# Designing a minibinder against inosine-5'-monophosphate dehydrogenase

The target is inosine-5'-monophosphate dehydrogenase from Bacillota, an enzyme of guanine nucleotide synthesis, and the sequence used may cover just one domain. Its binding site is mostly helical, with nonpolar patches among charged side chains.

Target sequence: MNVERYCVSEKYTIKEVLEQFESYNNRVAIVTSSSNKVIGVVSQGDILRALSAGIGLYTPVNQVIRSSFLHLYKRDLAKAYPIFKKTLISLLPVINEDNELIDFITIGDIYEYLENGGK

Starting binder, 71 residues: QEFEFFESLISRLKRVLESGDFTDFDFSEADNGQFILLILELREEFGEESEDFERRFNEFLRLLAEFFENQ

Structure prediction before any mutation:
């Protein structure tokens, strides 16, 4: 699981999230607490909208995430594929009943799933 | 070469911000994480110039966010 590429701490500033996006050529991240709980998903678009509305560059990212996010309870690519196909997401957290991050599914994982005949 | 591209892009953005006319600005060229970080740092230097400049800069960020969502 490549958490350094796809995860940011809730305490990251918006600037730090943008820096990580640049470093990994990403536009989306899972936002986690110190106890590994997923509190949301944030995109570069979400950040730019917040900045355009006057929110400061050094504001913690947890102030700009949405209150809900799409997720699964197990790594199930057959369930994930319709979600990616129907929605505009590019990153889908997999969490347990305590909202702890146990995995995640990327658009790259969907491409591999399709290349392997849906398996 | 990347530095020269960013200098040209910054100059064009500055001209658009001064005029307030974004009609011909190519947002696909601003779709670059290094450029976005650079202009946000430069915004801190330009914040003393005017309220009109900040308003136009916020409009630019809003349009850029819309561009990302329409890709």
């Amino acid at each position: 699981m490549n958490v350094e590429r796809y995860c940011v701490s809730e305490k990251y500033t918006i600037k730090e999230v943008l820096e990580q996006f640049e470093s990994y050529n990403n536009r989306v991240a899972i936002v986690t607490s110190s106890s590994n709980k997923v509190i949301g998903v944030v995109s570069q678009g979400d950040i730019l909208r917040a900045l355009s509305a006057g929110i400061g560059l050094y504001t913690p990212v947890n102030q700009v995430i949405r209150s809900s996010f799409l997720h699964l309870y197990k790594r199930d690519l057959a369930k994930a594929y319709p979600i990616f196909k129907k929605t505009l997401i590019s990153l889908l957290p997999v969490i347990n009943e305590d909202n702890e991050l146990i995995d995640f599914i990327t658009i790259g994982d969907i491409y591999e799933y399709l290349e392997n005949g849906g398996k | 070469q990347e530095f020269e591209f960013f200098e040209s892009l910054i100059s064009r953005l500055k001209r658009v911000l001064e005029s307030g006319d974004f009609t011909d600005f190519d947002f696909s060229e601003a779709d670059n994480g290094q450029f976005i970080l650079l202009i946000l740092e430069l915004r801190e230097e330009f914040g003393e110039e005017s309220e009109d400049f900040e308003r136009r800069f916020n409009e630019f960020l809003r349009l850029l966010a819309e561009f990302f969502e329409n890709q």

The site includes target Lys15, Leu18, Glu19 and Glu22 on one helical stretch, and Gln44, Gly45, Leu48, Arg49, Leu51 and Ser52 on another. Ser43 lies in a strand, and Arg27 and Leu57 in loops. The binder faces them mainly with its second and third helices.

All structures and binding effects here are computed, not measured. Each design is made from the best so far, the incumbent, and compared with it.

1. What happens with alanine in place of Leu40 and tyrosine in place of Glu41? In the binder's second helix, Leu40 rests against target Leu51 and Leu57, while Glu41 forms a salt bridge with target Lys15. Prediction: the pair is strongly deleterious, and no reliable bound structure emerges. Lost nonpolar surface, lost charge pairing or both could be responsible.

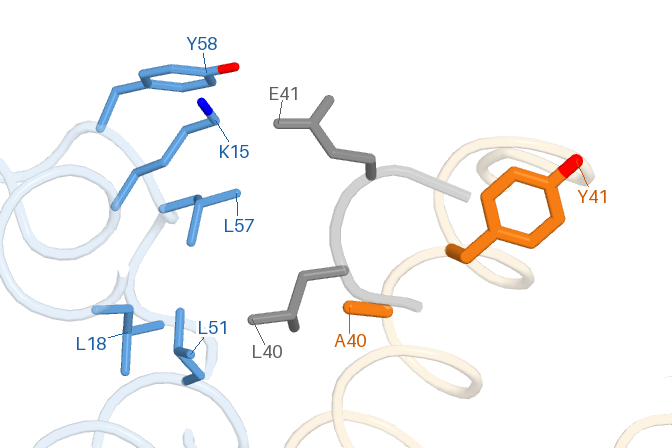
Alanine in place of Leu40 and tyrosine in place of Glu41, overlaid on the incumbent's pose near target Lys15, Leu51 and Leu57, with old side chains gray, new ones orange and target residues blue. Each close-up shows one of several predicted models, with close polar atoms joined by dashes; only those that persist from model to model count as bonds in the text.

2. How does the binder fare with arginine in place of Asn58, a third-helix residue lying against target Ser52? Prediction: it is less likely to bind, by the model, and its placement is uncertain. A long, charged side chain may suit this spot beside a small serine less well than a compact amide.

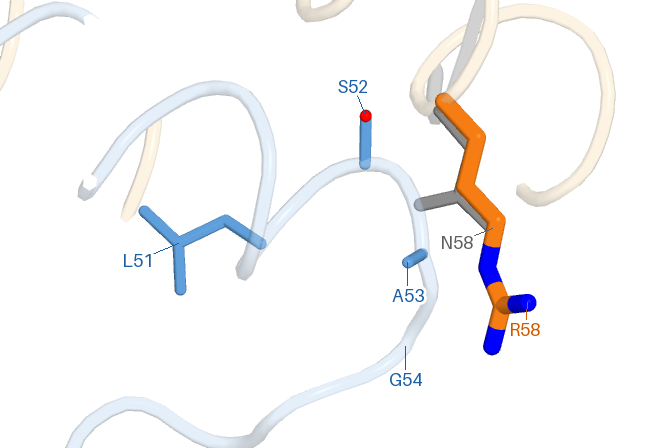
Arginine in place of Asn58, with target Leu51, Ser52 and Ala53.

3. What about histidine in place of Leu61 and lysine in place of Ala65? Both are in the third helix, where Leu61 meets target Leu51 and Ser52, and Ala65 meets target Leu48. Prediction: the mutations greatly destabilize the complex, leaving its geometry unresolved. Both bring polar groups to a leucine-rich surface, a plausible cost, though their effects cannot be separated.

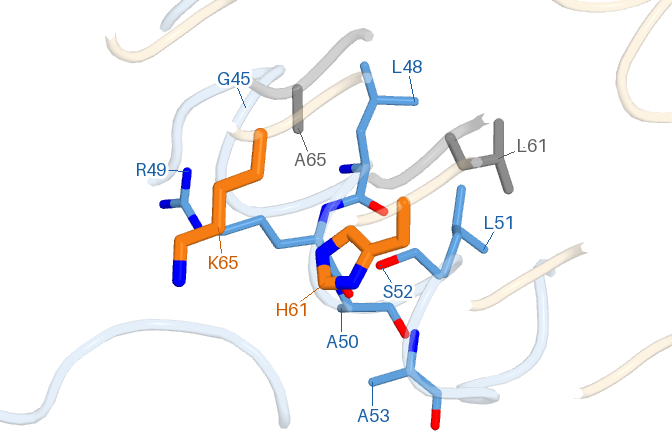
Histidine in place of Leu61 and lysine in place of Ala65, overlaid on the incumbent's pose near target Leu48, Leu51 and Ser52.

4. What is the effect of isoleucine in place of Leu40, the binder's contact with target Leu51 and Leu57? Prediction: the mutation is damaging, and the model cannot place the binder with confidence. The side chains are isomers and similarly hydrophobic, so the difference probably lies in how their shapes fit here.

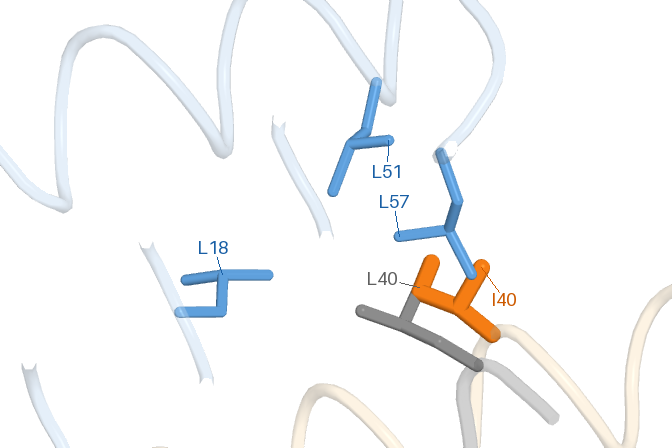
Isoleucine in place of Leu40, with target Leu18, Leu51 and Leu57.

5. What follows from aspartate in place of Gly33 and threonine in place of Arg62? Gly33, in the binder's second helix, only grazes target Glu22, and Arg62, in the third, is equally marginal at target Ser52. Prediction: the combination is deleterious and yields no dependable complex. Aspartate might repel Glu22, or threonine might weaken its helix.

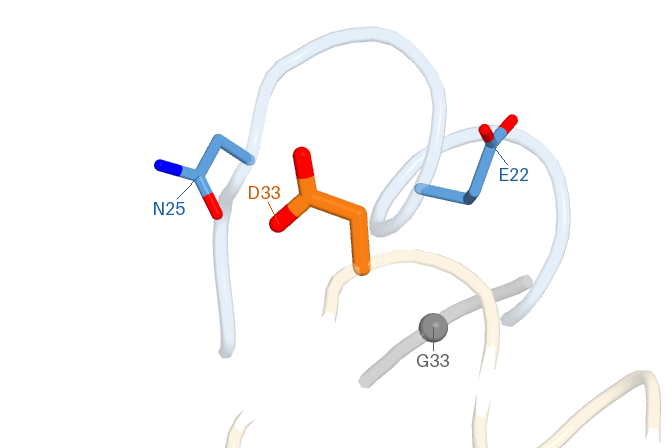
Aspartate in place of Gly33, with target Glu22 and Asn25.

6. What does aspartate in place of Glu69 do? This third-helix glutamate forms a salt bridge with target Arg49 and also lies near the like charge of target Asp46. Prediction: the mutation is beneficial, and this design becomes the incumbent. Asp69 keeps the bridge to Arg49 without the close approach to Asp46. The shorter side chain seems to preserve the attraction while easing the repulsion.

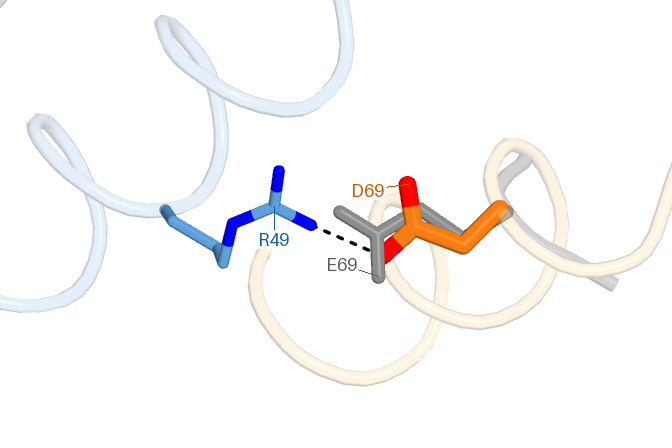
Aspartate in place of Glu69, with target Arg49.

7. What comes of glutamine in place of Arg43 and proline in place of Leu61? The binder's Arg43, in the second helix, brushes target Leu51, while Leu61 sits against Leu51 and Ser52. Prediction: this design is much less likely to bind, by the model, and has no settled position on the target. Proline lacks the backbone hydrogen a helix needs and removes leucine's reach, making it the likelier cause, although it is not tested alone.

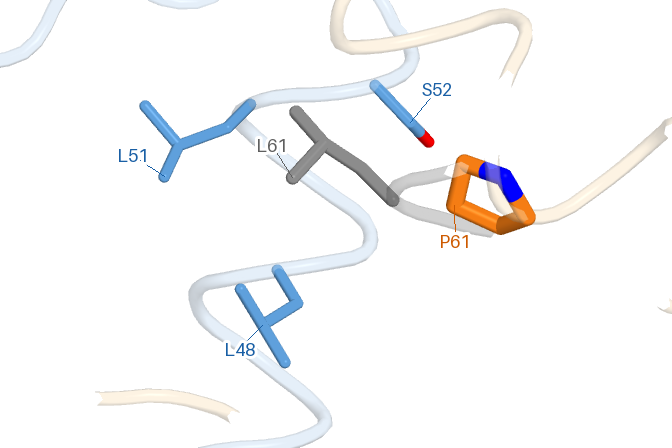
Proline in place of Leu61, overlaid on the incumbent's pose near target Leu48, Leu51 and Ser52.

8. What about glutamine in place of Asn58 with phenylalanine in place of Leu61? Both original residues touch target Ser52, and Leu61 also reaches Leu51. Prediction: the pair destabilizes the complex, and the new contacts cannot be trusted. Each mutation keeps the general chemistry but adds bulk, which may crowd the surface around Ser52.

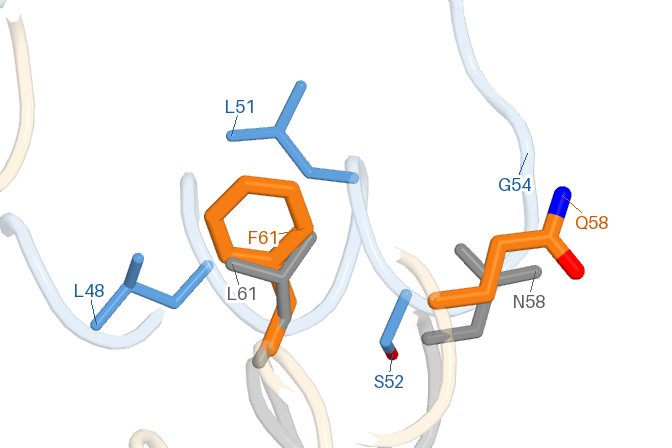
Glutamine in place of Asn58 and phenylalanine in place of Leu61, with target Leu48, Leu51 and Ser52.

9. How does the model respond to proline in place of Leu37 and alanine in place of Leu61? From the second helix, Leu37 covers target Leu18, Glu19 and Glu22, while Leu61 covers Leu51 and Ser52. Prediction: the mutations are damaging, with no clear binding arrangement. Both helices give up nonpolar surface, and proline may also distort the second.

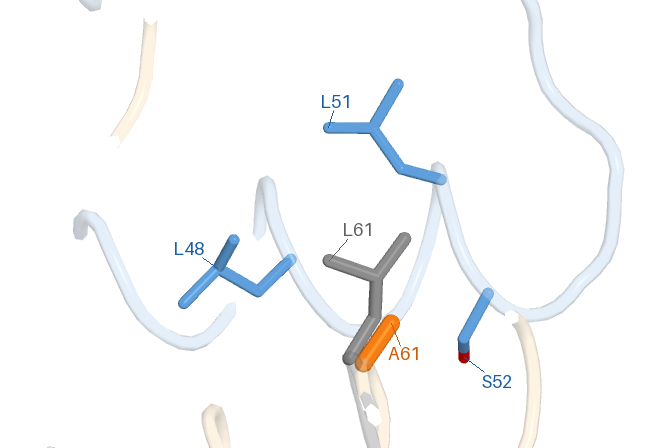
Alanine in place of Leu61, overlaid on the incumbent's pose near target Leu48, Leu51 and Ser52.

10. What changes with lysine in place of Arg62 and asparagine in place of Gln71? Arg62 skims target Ser52, and Gln71, the binder's last residue, has no lasting target contact. Prediction: the pair is advantageous, and both mutations pass into the new incumbent. Lys62 still only skims Ser52, and Asn71 has no persistent partner, so the contacts do not explain the gain.

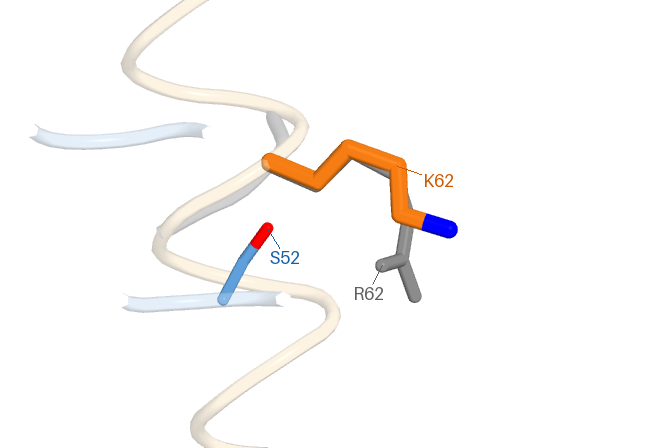
Lysine in place of Arg62, with target Ser52.

11. What results from glutamine in place of Asn58 and glutamate in place of Asp69? The binder's Asn58 lies against target Ser52, and its Asp69 pairs with target Arg49. Prediction: the combination is highly deleterious, and the bound structure is uncertain. Glutamate reverses the mutation of design 6 and may restore the repulsion from target Asp46, while the longer amide could add its own cost.

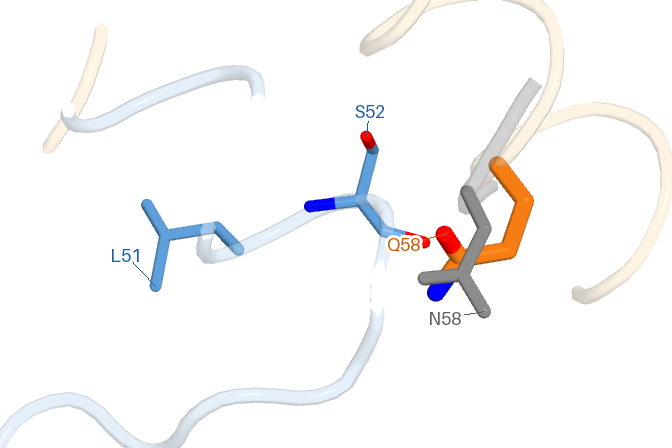
Glutamine in place of Asn58, with target Leu51 and Ser52.

12. What happens with tyrosine in place of both Lys62 and Ala65? Lys62 is at the fringe of target Ser52, and in the incumbent Ala65 nestles against target Gly45 and Leu48. Prediction: the complex is severely destabilized, and no credible arrangement appears. An alanine facing a glycine suggests that the helices approach closely, with little room for a ring, though Tyr62 may contribute too.

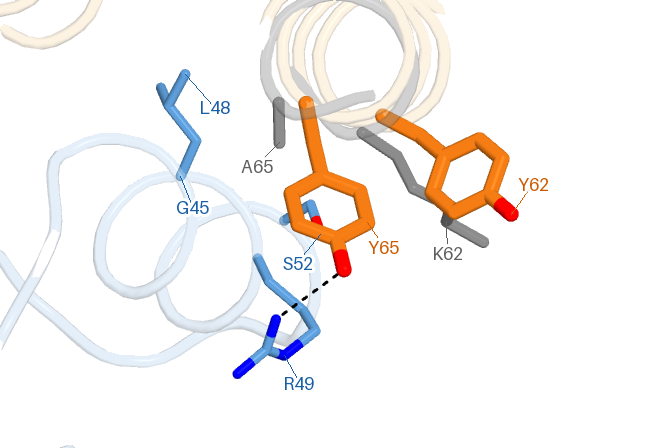
Tyrosine in place of Lys62 and Ala65, with target Gly45, Leu48, Arg49 and Ser52.

13. What about phenylalanine in place of Leu61 and asparagine in place of Asp69? The leucine contacts target Leu51 and Ser52, and the aspartate bridges to target Arg49. Prediction: binding is far less likely, and the model reaches no firm placement. Neutral asparagine cannot form a salt bridge, and the ring may fit poorly, as suspected in design 8.

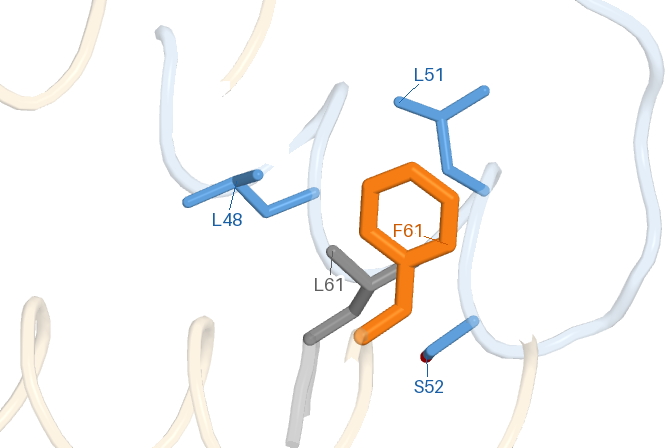
Phenylalanine in place of Leu61, with target Leu48, Leu51 and Ser52.

14. What does valine in place of Leu40 do at the patch formed by target Leu51 and Leu57? Prediction: the mutation is neutral, and the incumbent stays. Val40 keeps the contact with Leu57 but loses Leu51, while the binder's Leu37 gains target Lys15 and loses Glu22. A small repacking may compensate. Since valine and isoleucine both branch next to the backbone, branching alone cannot explain design 4.

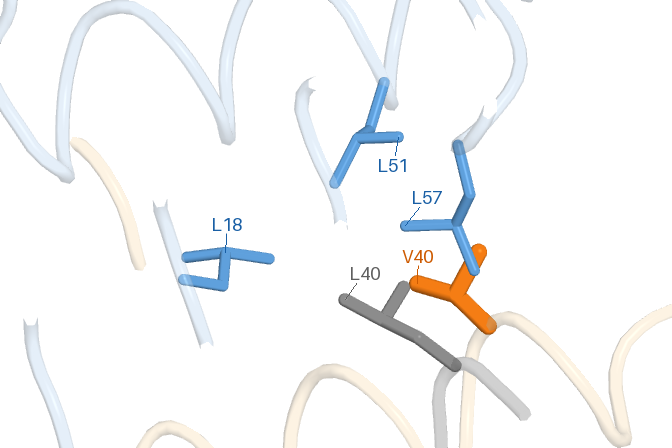
Valine in place of Leu40, with target Leu18, Leu51 and Leu57.

15. What follows from tyrosine in place of Ile36 and tryptophan in place of Glu44? In the binder's second helix, Ile36 lightly touches target Gln44 and Leu48, and Glu44 just reaches target Leu57. Prediction: the pair is very damaging and leaves the binder's position in doubt. Light contact need not mean spare room, and either ring might obstruct the interface.

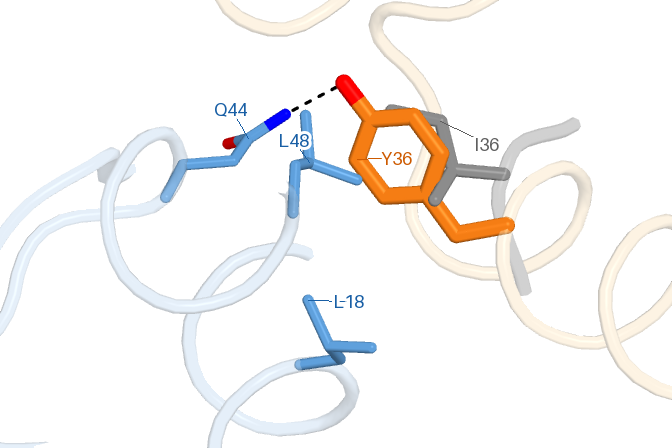
Tyrosine in place of Ile36, with target Leu18, Gln44 and Leu48.

16. What comes of isoleucine in place of Asp31 and lysine in place of Gly47? Asp31, in a binder loop, forms a salt bridge with target Arg27, while Gly47, in the second helix, has no regular target contact. Prediction: the pair strongly stabilizes the complex, and both mutations are kept. Neither new side chain holds a steady contact with the target. Elsewhere, the binder's Ala65 gains target Arg49, its Asn71 makes a backbone hydrogen bond to Arg27, and its Phe68 loses target Gln44. Replacing glycine may firm up the helix, or the binder may settle differently, but neither mutation can be credited alone.

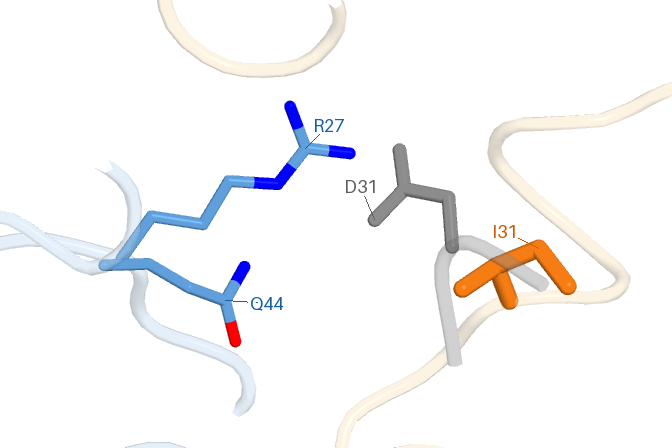
Isoleucine in place of Asp31, with target Arg27 and Gln44.

Design 16 is the best overall, carrying Ile31, Lys47, Lys62, Asp69 and Asn71. Its interface is modelled with confidence, and it is predicted to be far more likely to bind than the starting binder.

Final sequence: QEFEFFESLISRLKRVLESGDFTDFDFSEAINGQFILLILELREEFKEESEDFERRFNEFLKLLAEFFDNN

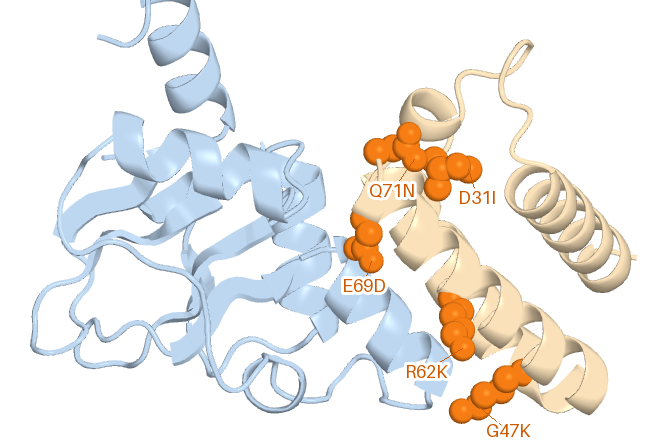
The whole final complex, with the target pale blue, the binder pale orange and side chains that differ from the start as orange spheres.

What, then, does this target want? The predictions favor a close-fitting nonpolar face: binder Leu37 against target Leu18, Glu19 and Glu22; Leu40 against Leu51 and Leu57; Leu61 against Leu51 and Ser52; and Leu64 and Phe68 against Leu48. Position 40 tolerates valine but not isoleucine. The case for the other residues of this face is less direct, because Leu37 and Leu61 change only in paired mutations, and Leu64 and Phe68 never change.

Around that face, the predictions favor compact side chains: asparagine at 58 beside target Ser52, alanine at 65 against target Gly45, Leu48 and Arg49, and aspartate at 69, short enough to pair with Arg49 while avoiding Asp46. The salt bridge from position 31 to target Arg27 appears dispensable, at least alongside Lys47. The predictions weigh against designs with proline in the contact helices, added rings at close contacts, polar groups on the leucine-rich surface or no negative charge at 69.